The starting design is a 93-residue minibinder that lays the face of a β-sheet against the ubiquitin-like small archaeal modifier protein SAMP1, from an unclassified Candidatus Bathyarchaeota.

Target sequence: MRVKVKYFALLRELAGKREEDVEIDEETRVEELLEKLSERYGERFRDYVYGVGEFRGLTLMFLLNGRNIELMDGFKTRLRDGDTLSILPPVVGG

Starting binder sequence: DNYGYIVEEGSIPHKYAKTFEEAAIAIVAEKLGISKSNVELAKVDAQTDEYAELSLKYKDKKGEIRTINVLVDKEPDKYTVWLYHKYKIKNNQ

Co-folded model of the target and the binder:
Amino acid sequence: MRVKVKYFALLRELAGKREEDVEIDEETRVEELLEKLSERYGERFRDYVYGVGEFRGLTLMFLLNGRNIELMDGFKTRLRDGDTLSILPPVVGG
Amino acid sequence: DNYGYIVEEGSIPHKYAKTFEEAAIAIVAEKLGISKSNVELAKVDAQTDEYAELSLKYKDKKGEIRTINVLVDKEPDKYTVWLYHKYKIKNNQ
Repeated sequence: MRVKVKYFALLRELAGKREEDVEIDEETRVEELLEKLSERYGERFRDYVYGVGEFRGLTLMFLLNGRNIELMDGFKTRLRDGDTLSILPPVVGG
Repeated sequence: DNYGYIVEEGSIPHKYAKTFEEAAIAIVAEKLGISKSNVELAKVDAQTDEYAELSLKYKDKKGEIRTINVLVDKEPDKYTVWLYHKYKIKNNQ
């Protein structure tokens, strides 16, 4: 199945693109998609999306079809064919 | 405190907003149902040629001053503005 990933801010530089379609297996969760992308784009991408290393303390916003995954199952949220995951920069000052 | 964010999206063609600030003010005013004259830029948190992260302050319908954070993304024909609405997450309540 296929999902669209949209990158914003620093992630555009780390991924080298604004968005992409990603082929995934059925039953793939957000965490598994993020790991696949992190392996593809490297350590700075991984550290940024997980808020570790040089990005310690940052918490990105993950929207699945416009809805924050924290209102769903978080990183355990299952993906479906045609889903769009938008990865937004953290809230400044908060 | 456990806070989450609900993100609301709006967009405005470059014909109607020429800068990140103009786009942010217009969309925040529209989405909150208030006059643009009650919305102003408080801080530029980050900005590049392609996007801006802004803090706006506004006077709500009750006359109280509030702050909202936005992301403004510059696309070829429009700005897209993402409003970060803060909400409290209740654990075990």

None of these binders has been made or assayed, and all structures and binding effects are predictions. Residues belong to the binder unless assigned to the target.

At the center, V7, L71 and W82 cover a hydrophobic patch formed by target F8, L63, L88 and P89. Y5 and Y84 lie against target M61 and V91, while D45, E53 and N69 follow the target's tail from P89 to V92. Y51 rests on target A9, and D73 forms salt bridges with target R12 and R18. Each mutant is built on and compared with the incumbent, the best design so far.

V7M/E50Q alters a valine that sits on target L63 and L88 and a loop glutamate that grazes target R12 and R18. The pair is predicted to leave the binder binding far less tightly. No reliable pose emerges, and the effects of a longer side chain and a lost charge cannot be separated.

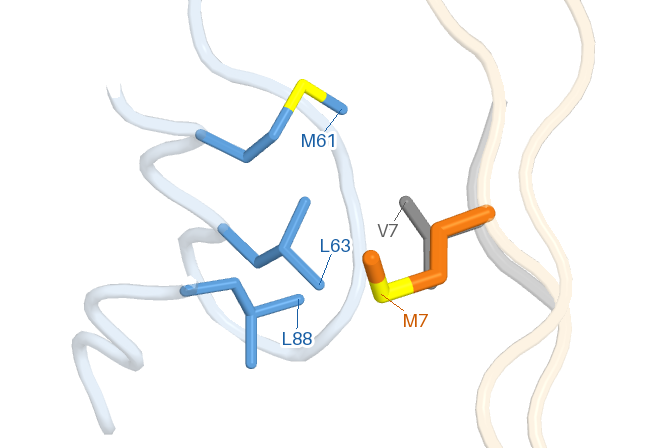
V7M, overlaid on the earlier design's pose near target M61, L63 and L88, with the old side chain gray, the new one orange and target residues blue. Throughout, dashed lines are the polar contacts of just the one model drawn; some don't hold up in repeat predictions, and the text doesn't count them.

Y51W enlarges the strand 3 ring that rests on target A9. With it present, the modelled hold on the target stays about the same. Tryptophan meets the same alanine, so its extra surface apparently adds little.

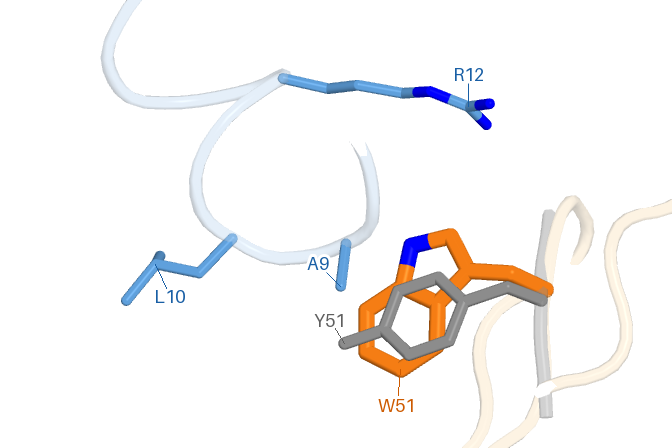
Y51W beside target A9, L10 and R12.

I6R/K74E changes two peripheral residues, which brush target L71 and R18 respectively. The computed effect on binding is about neutral. R6 finds no lasting partner, E74 makes a backbone hydrogen bond with target R18, and V7 picks up target M61, none of which brings an evident net gain.

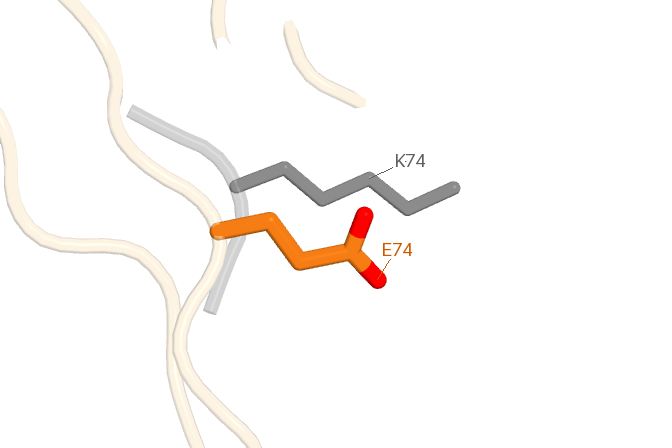
K74E, with no target residue near enough to draw.

V7K/E53F replaces the valine on target L63 and L88 and the strand 3 glutamate on target P89. This mutant is expected to bind more weakly than the incumbent. Its placement is uncertain; a lysine between two leucines is a plausible cost, but the phenylalanine may also contribute.

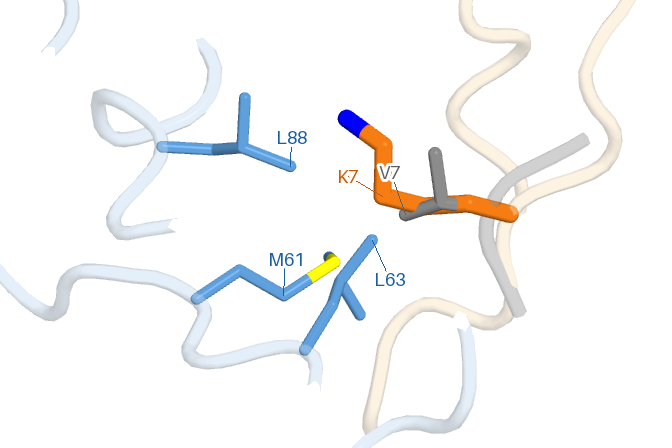
V7K beside target M61, L63 and L88.

D45N removes the charge from a strand 2 residue lying against target V92. According to the prediction, the mutant binds much as the incumbent does. Asparagine keeps the contact, which suggests that the charge matters little here.

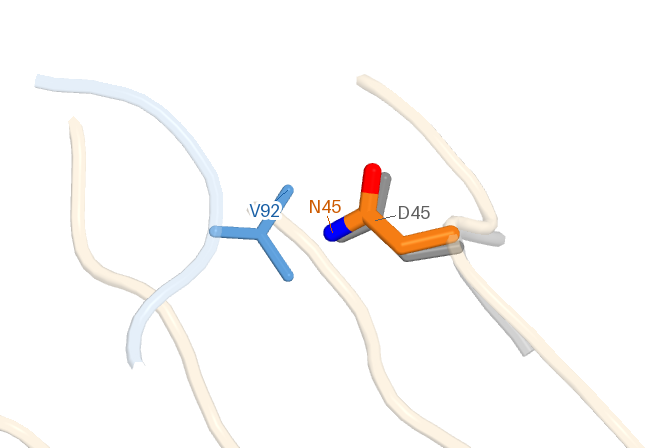
D45N beside target V92.

I6V shortens a strand 1 side chain that only skims target L71. The substitution is predicted to leave binding about as tight as before. V6 skims target M61 and V7 gains contact with it, but position 6 seems to remain marginal.

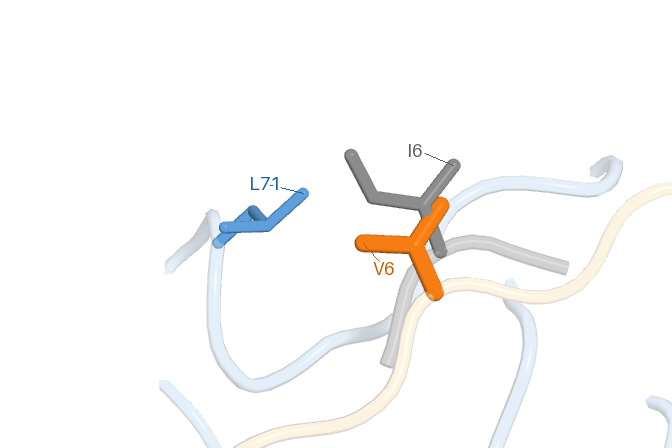
I6V near target L71.

I6M/L71Q changes that same isoleucine along with the binder's own L71, which sits in strand 4 against target F8 and P89. With both present, the modelled hold loosens greatly. The complex has no well-defined pose. Since position 6 has tolerated other residues, the polar amide on the hydrophobic patch is the likelier cause, though it is not tested alone.

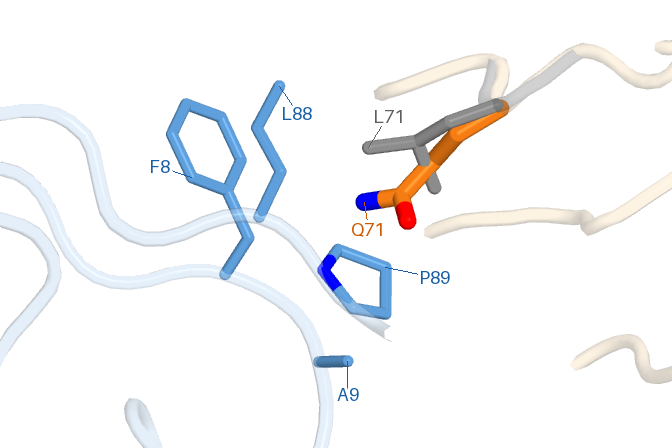
L71Q, overlaid on the earlier design's pose near target F8, A9, L88 and P89.

Y5F takes the hydroxyl from a strand 1 tyrosine that contacts target M61 and V91 and makes a backbone hydrogen bond with target N68. The computed effect is negligible. Phenylalanine keeps both packing contacts without the hydrogen bond, so the ring appears to do most of the work.

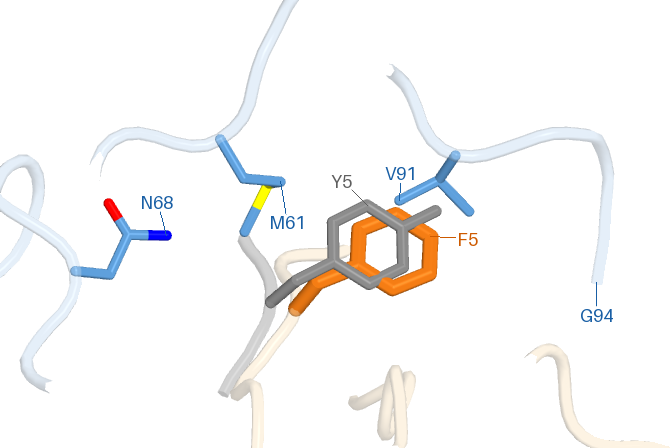
Y5F among target M61, N68, V91 and G94.

Y51R/Y87E puts charges in place of two tyrosines, one on target A9 and the other just reaching target L71. This mutant is expected to bind far more weakly than the incumbent. It cannot be placed reliably, and the loss of either ring could be responsible.

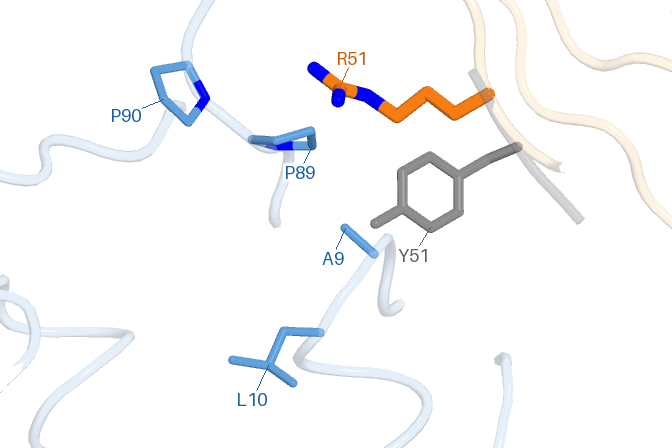
Y51R beside target A9, L10, P89 and P90.

D73Q neutralizes and lengthens the strand 4 aspartate that touches target F8 and pairs with target R12 and R18. According to the prediction, the mutant binds worse than the incumbent. No dependable pose is available, but an amide cannot form those salt bridges, which probably explains the loss.

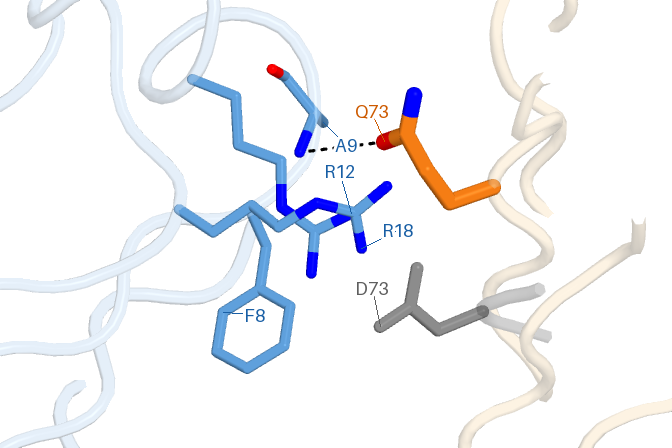
D73Q among target F8, A9, R12 and R18.

V7N/Y84F changes the valine on target L63 and L88 and a strand 5 tyrosine that contacts target M61 and V91 and hydrogen-bonds to the backbone of target P89. The pair is predicted to leave binding less tight. The new contacts are unresolved; either a polar group on the leucines or the missing hydroxyl might be the cause.

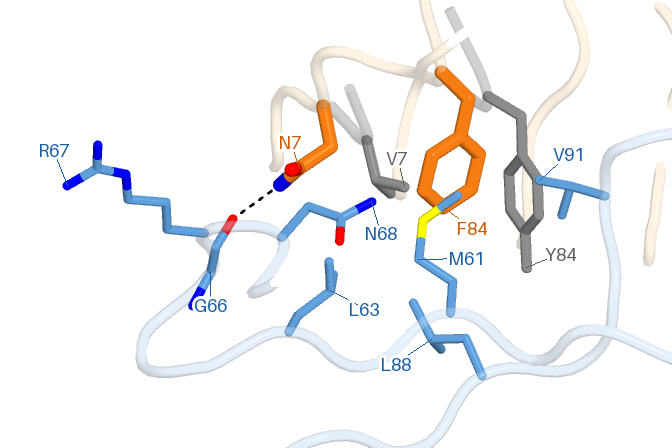
Y84F and V7N with nearby target residues, including M61, L63, L88 and V91.

E50Y replaces the loop glutamate at the fringe of target R12 and R18. With tyrosine there, the modelled hold loosens. The pose is uncertain, but the result suggests that E50 attracts the arginines despite little direct contact, or that a bulky ring fits poorly.

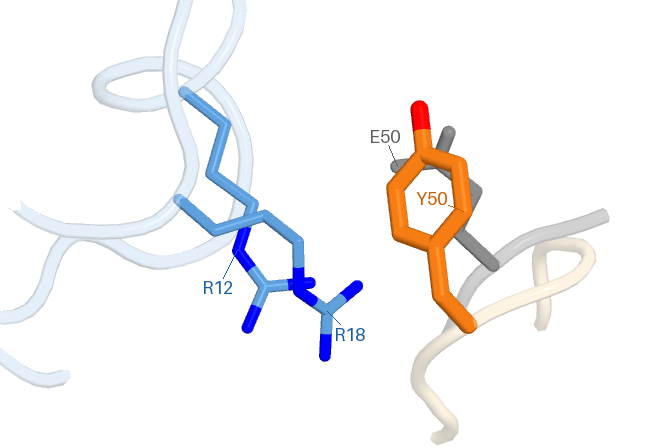
E50Y near target R12 and R18.

Y51W/E53I, still on the starting design, alters the strand 3 residues that meet target A9 and P89. The computed effect is favorable, and the mutant becomes the incumbent. Both contacts persist, and V7 gains target M61. Because Y51W alone is neutral, E53I probably supplies the gain, alone or with the tryptophan, perhaps by removing a charge from beside the nonpolar proline.

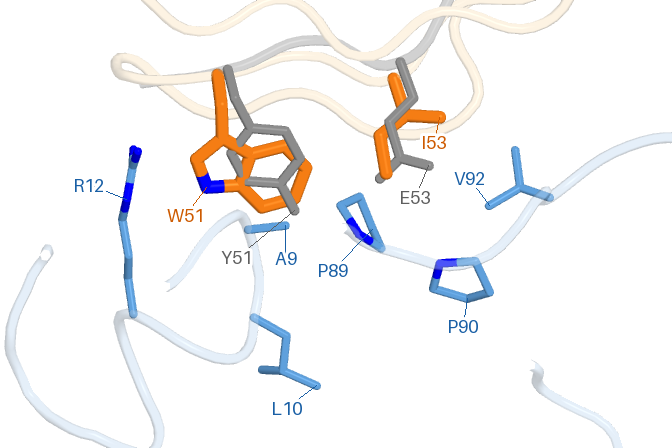
E53I and Y51W with target A9, L10, R12, P89, P90 and V92.

W82F shrinks the strand 5 aromatic that, in the new incumbent, lies on target F8 and L88. This mutant is expected to bind more strongly, and the substitution is carried forward. Phenylalanine keeps target F8 and gains no partner, so the contacts do not explain the improvement; a smaller ring may simply fit more easily.

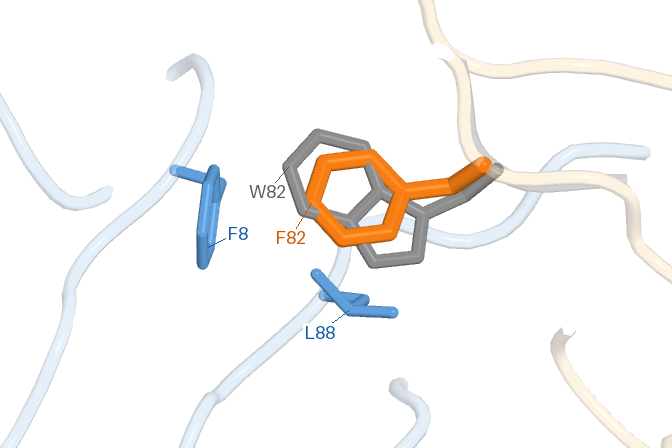
W82F beside target F8 and L88.

I53Q/L71F changes the isoleucine on target P89 and the leucine on target F8 and P89. According to the prediction, the mutant binds better than the incumbent, which it replaces. Q53 touches target P89 and V92 and hydrogen-bonds to the backbone of target P90, while F71 spans target F8, A9, L88 and P89. Y5 also gains a backbone hydrogen bond with target E70. A neutral amide plausibly suits the exposed backbone and a broad ring the hydrophobic patch, but neither can be credited separately.

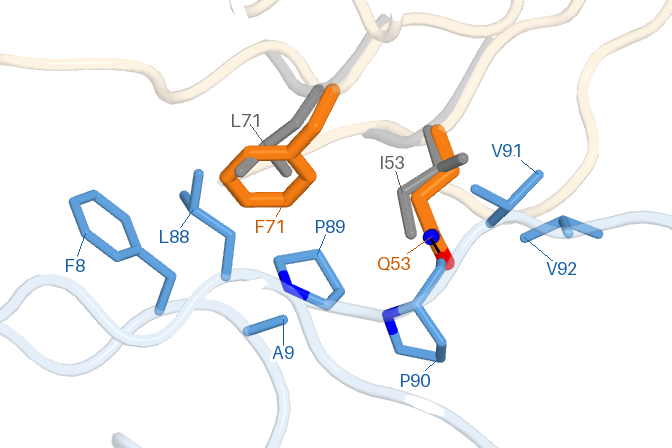
L71F and I53Q against target F8, A9 and L88 through V92.

D73N keeps the size but removes the charge of the aspartate that contacts target F8, R12 and R18. It is predicted to leave the binder binding less tightly. N73 still touches target F8, but a hydrogen bond to target R12 replaces the salt bridges, and a hydrogen bond gained between N69 and the backbone of target V92 does not compensate. Together with D73Q, this points to a need for the charge itself.

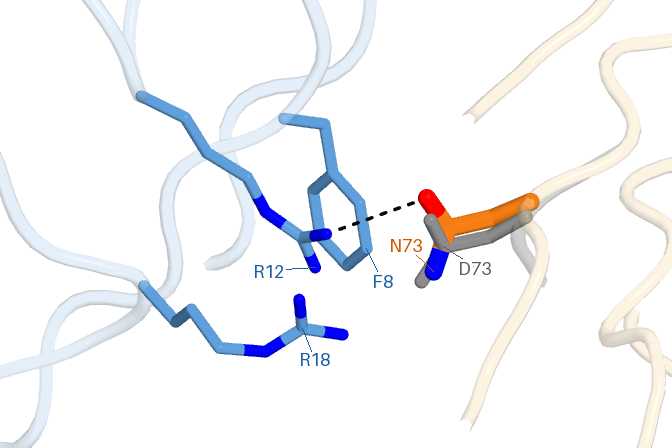
D73N among target F8, R12 and R18.

F82N puts a small polar residue in place of the ring, which in this incumbent contacts target F8 and L88. With it present, the modelled hold loosens sharply. N82 retains only target L88, D73 loses target F8, and Y5 loses its bond to target E70. Uncovering the target's phenylalanine is the likely cost.

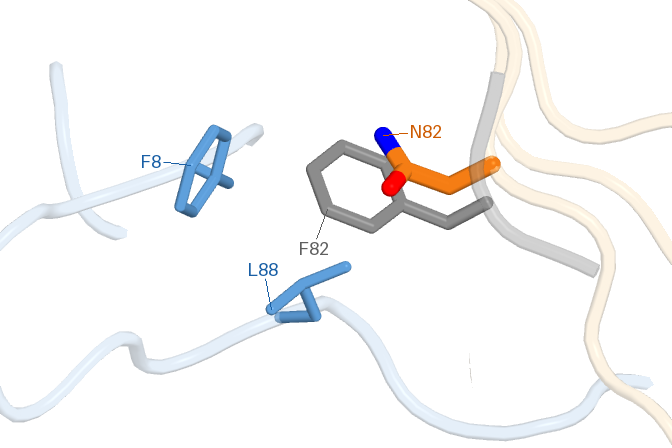
F82N beside target F8 and L88.

Y5G/E50K removes the ring on target M61 and V91, at a residue with backbone hydrogen bonds to target N68 and E70, and reverses the charge near target R18. The computed effect is strongly unfavorable. G5 keeps only a backbone bond to target N68 and K50 has no stable contact, although Y84 gains target L88. Lost packing and repulsion from the arginines may both contribute.

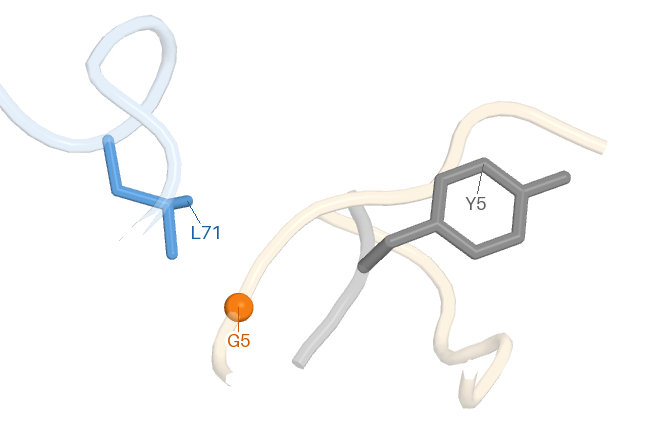
Y5G near target L71, with the previous binder overlaid on the new pose.

The best design of the series is Y51W/E53Q/L71F/W82F relative to the start. It is predicted to bind far better than the starting design, and its interface is modelled with confidence.

Final binder sequence: DNYGYIVEEGSIPHKYAKTFEEAAIAIVAEKLGISKSNVELAKVDAQTDEWAQLSLKYKDKKGEIRTINVFVDKEPDKYTVFLYHKYKIKNNQ

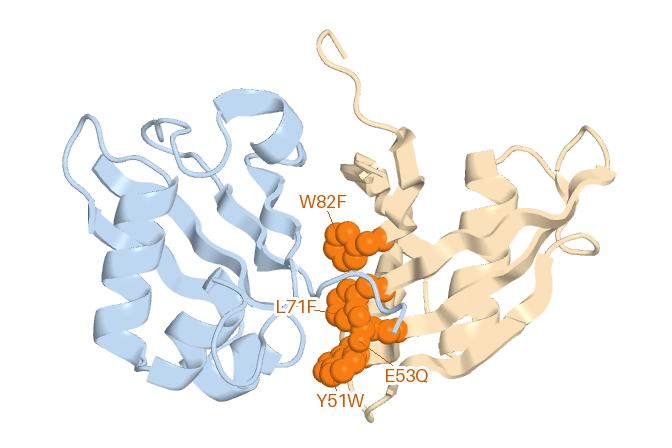
The final complex, with the target pale blue, the binder pale orange and side chains that differ from the start as orange spheres.

The predictions favor a binder that covers target F8, L88 and P89 with hydrophobic side chains at positions 71 and 82. Phenylalanine occupies both in the best design, and at 82 it outranks tryptophan and, by a wide margin, asparagine. Beside this patch, target R12 and R18 call for negative charge: aspartate at 73 and, less certainly, glutamate at 50. Position 53 appears to prefer an uncharged residue, with glutamine able to reach the backbone of the target's tail.

Around that center, the favored design keeps rings at 5 and 84 over target M61 and V91, valine at 7 on target L63, an aromatic at 51 on target A9, and Y87, which now contacts target L71 and hydrogen-bonds to target E70. The evidence against replacing these comes only from double mutants. Positions 6, 45 and 74 tolerate the changes tried. The changes to avoid are polar or charged side chains on the hydrophobic patch, removal of the flanking rings, and loss of the acids facing the target's arginines.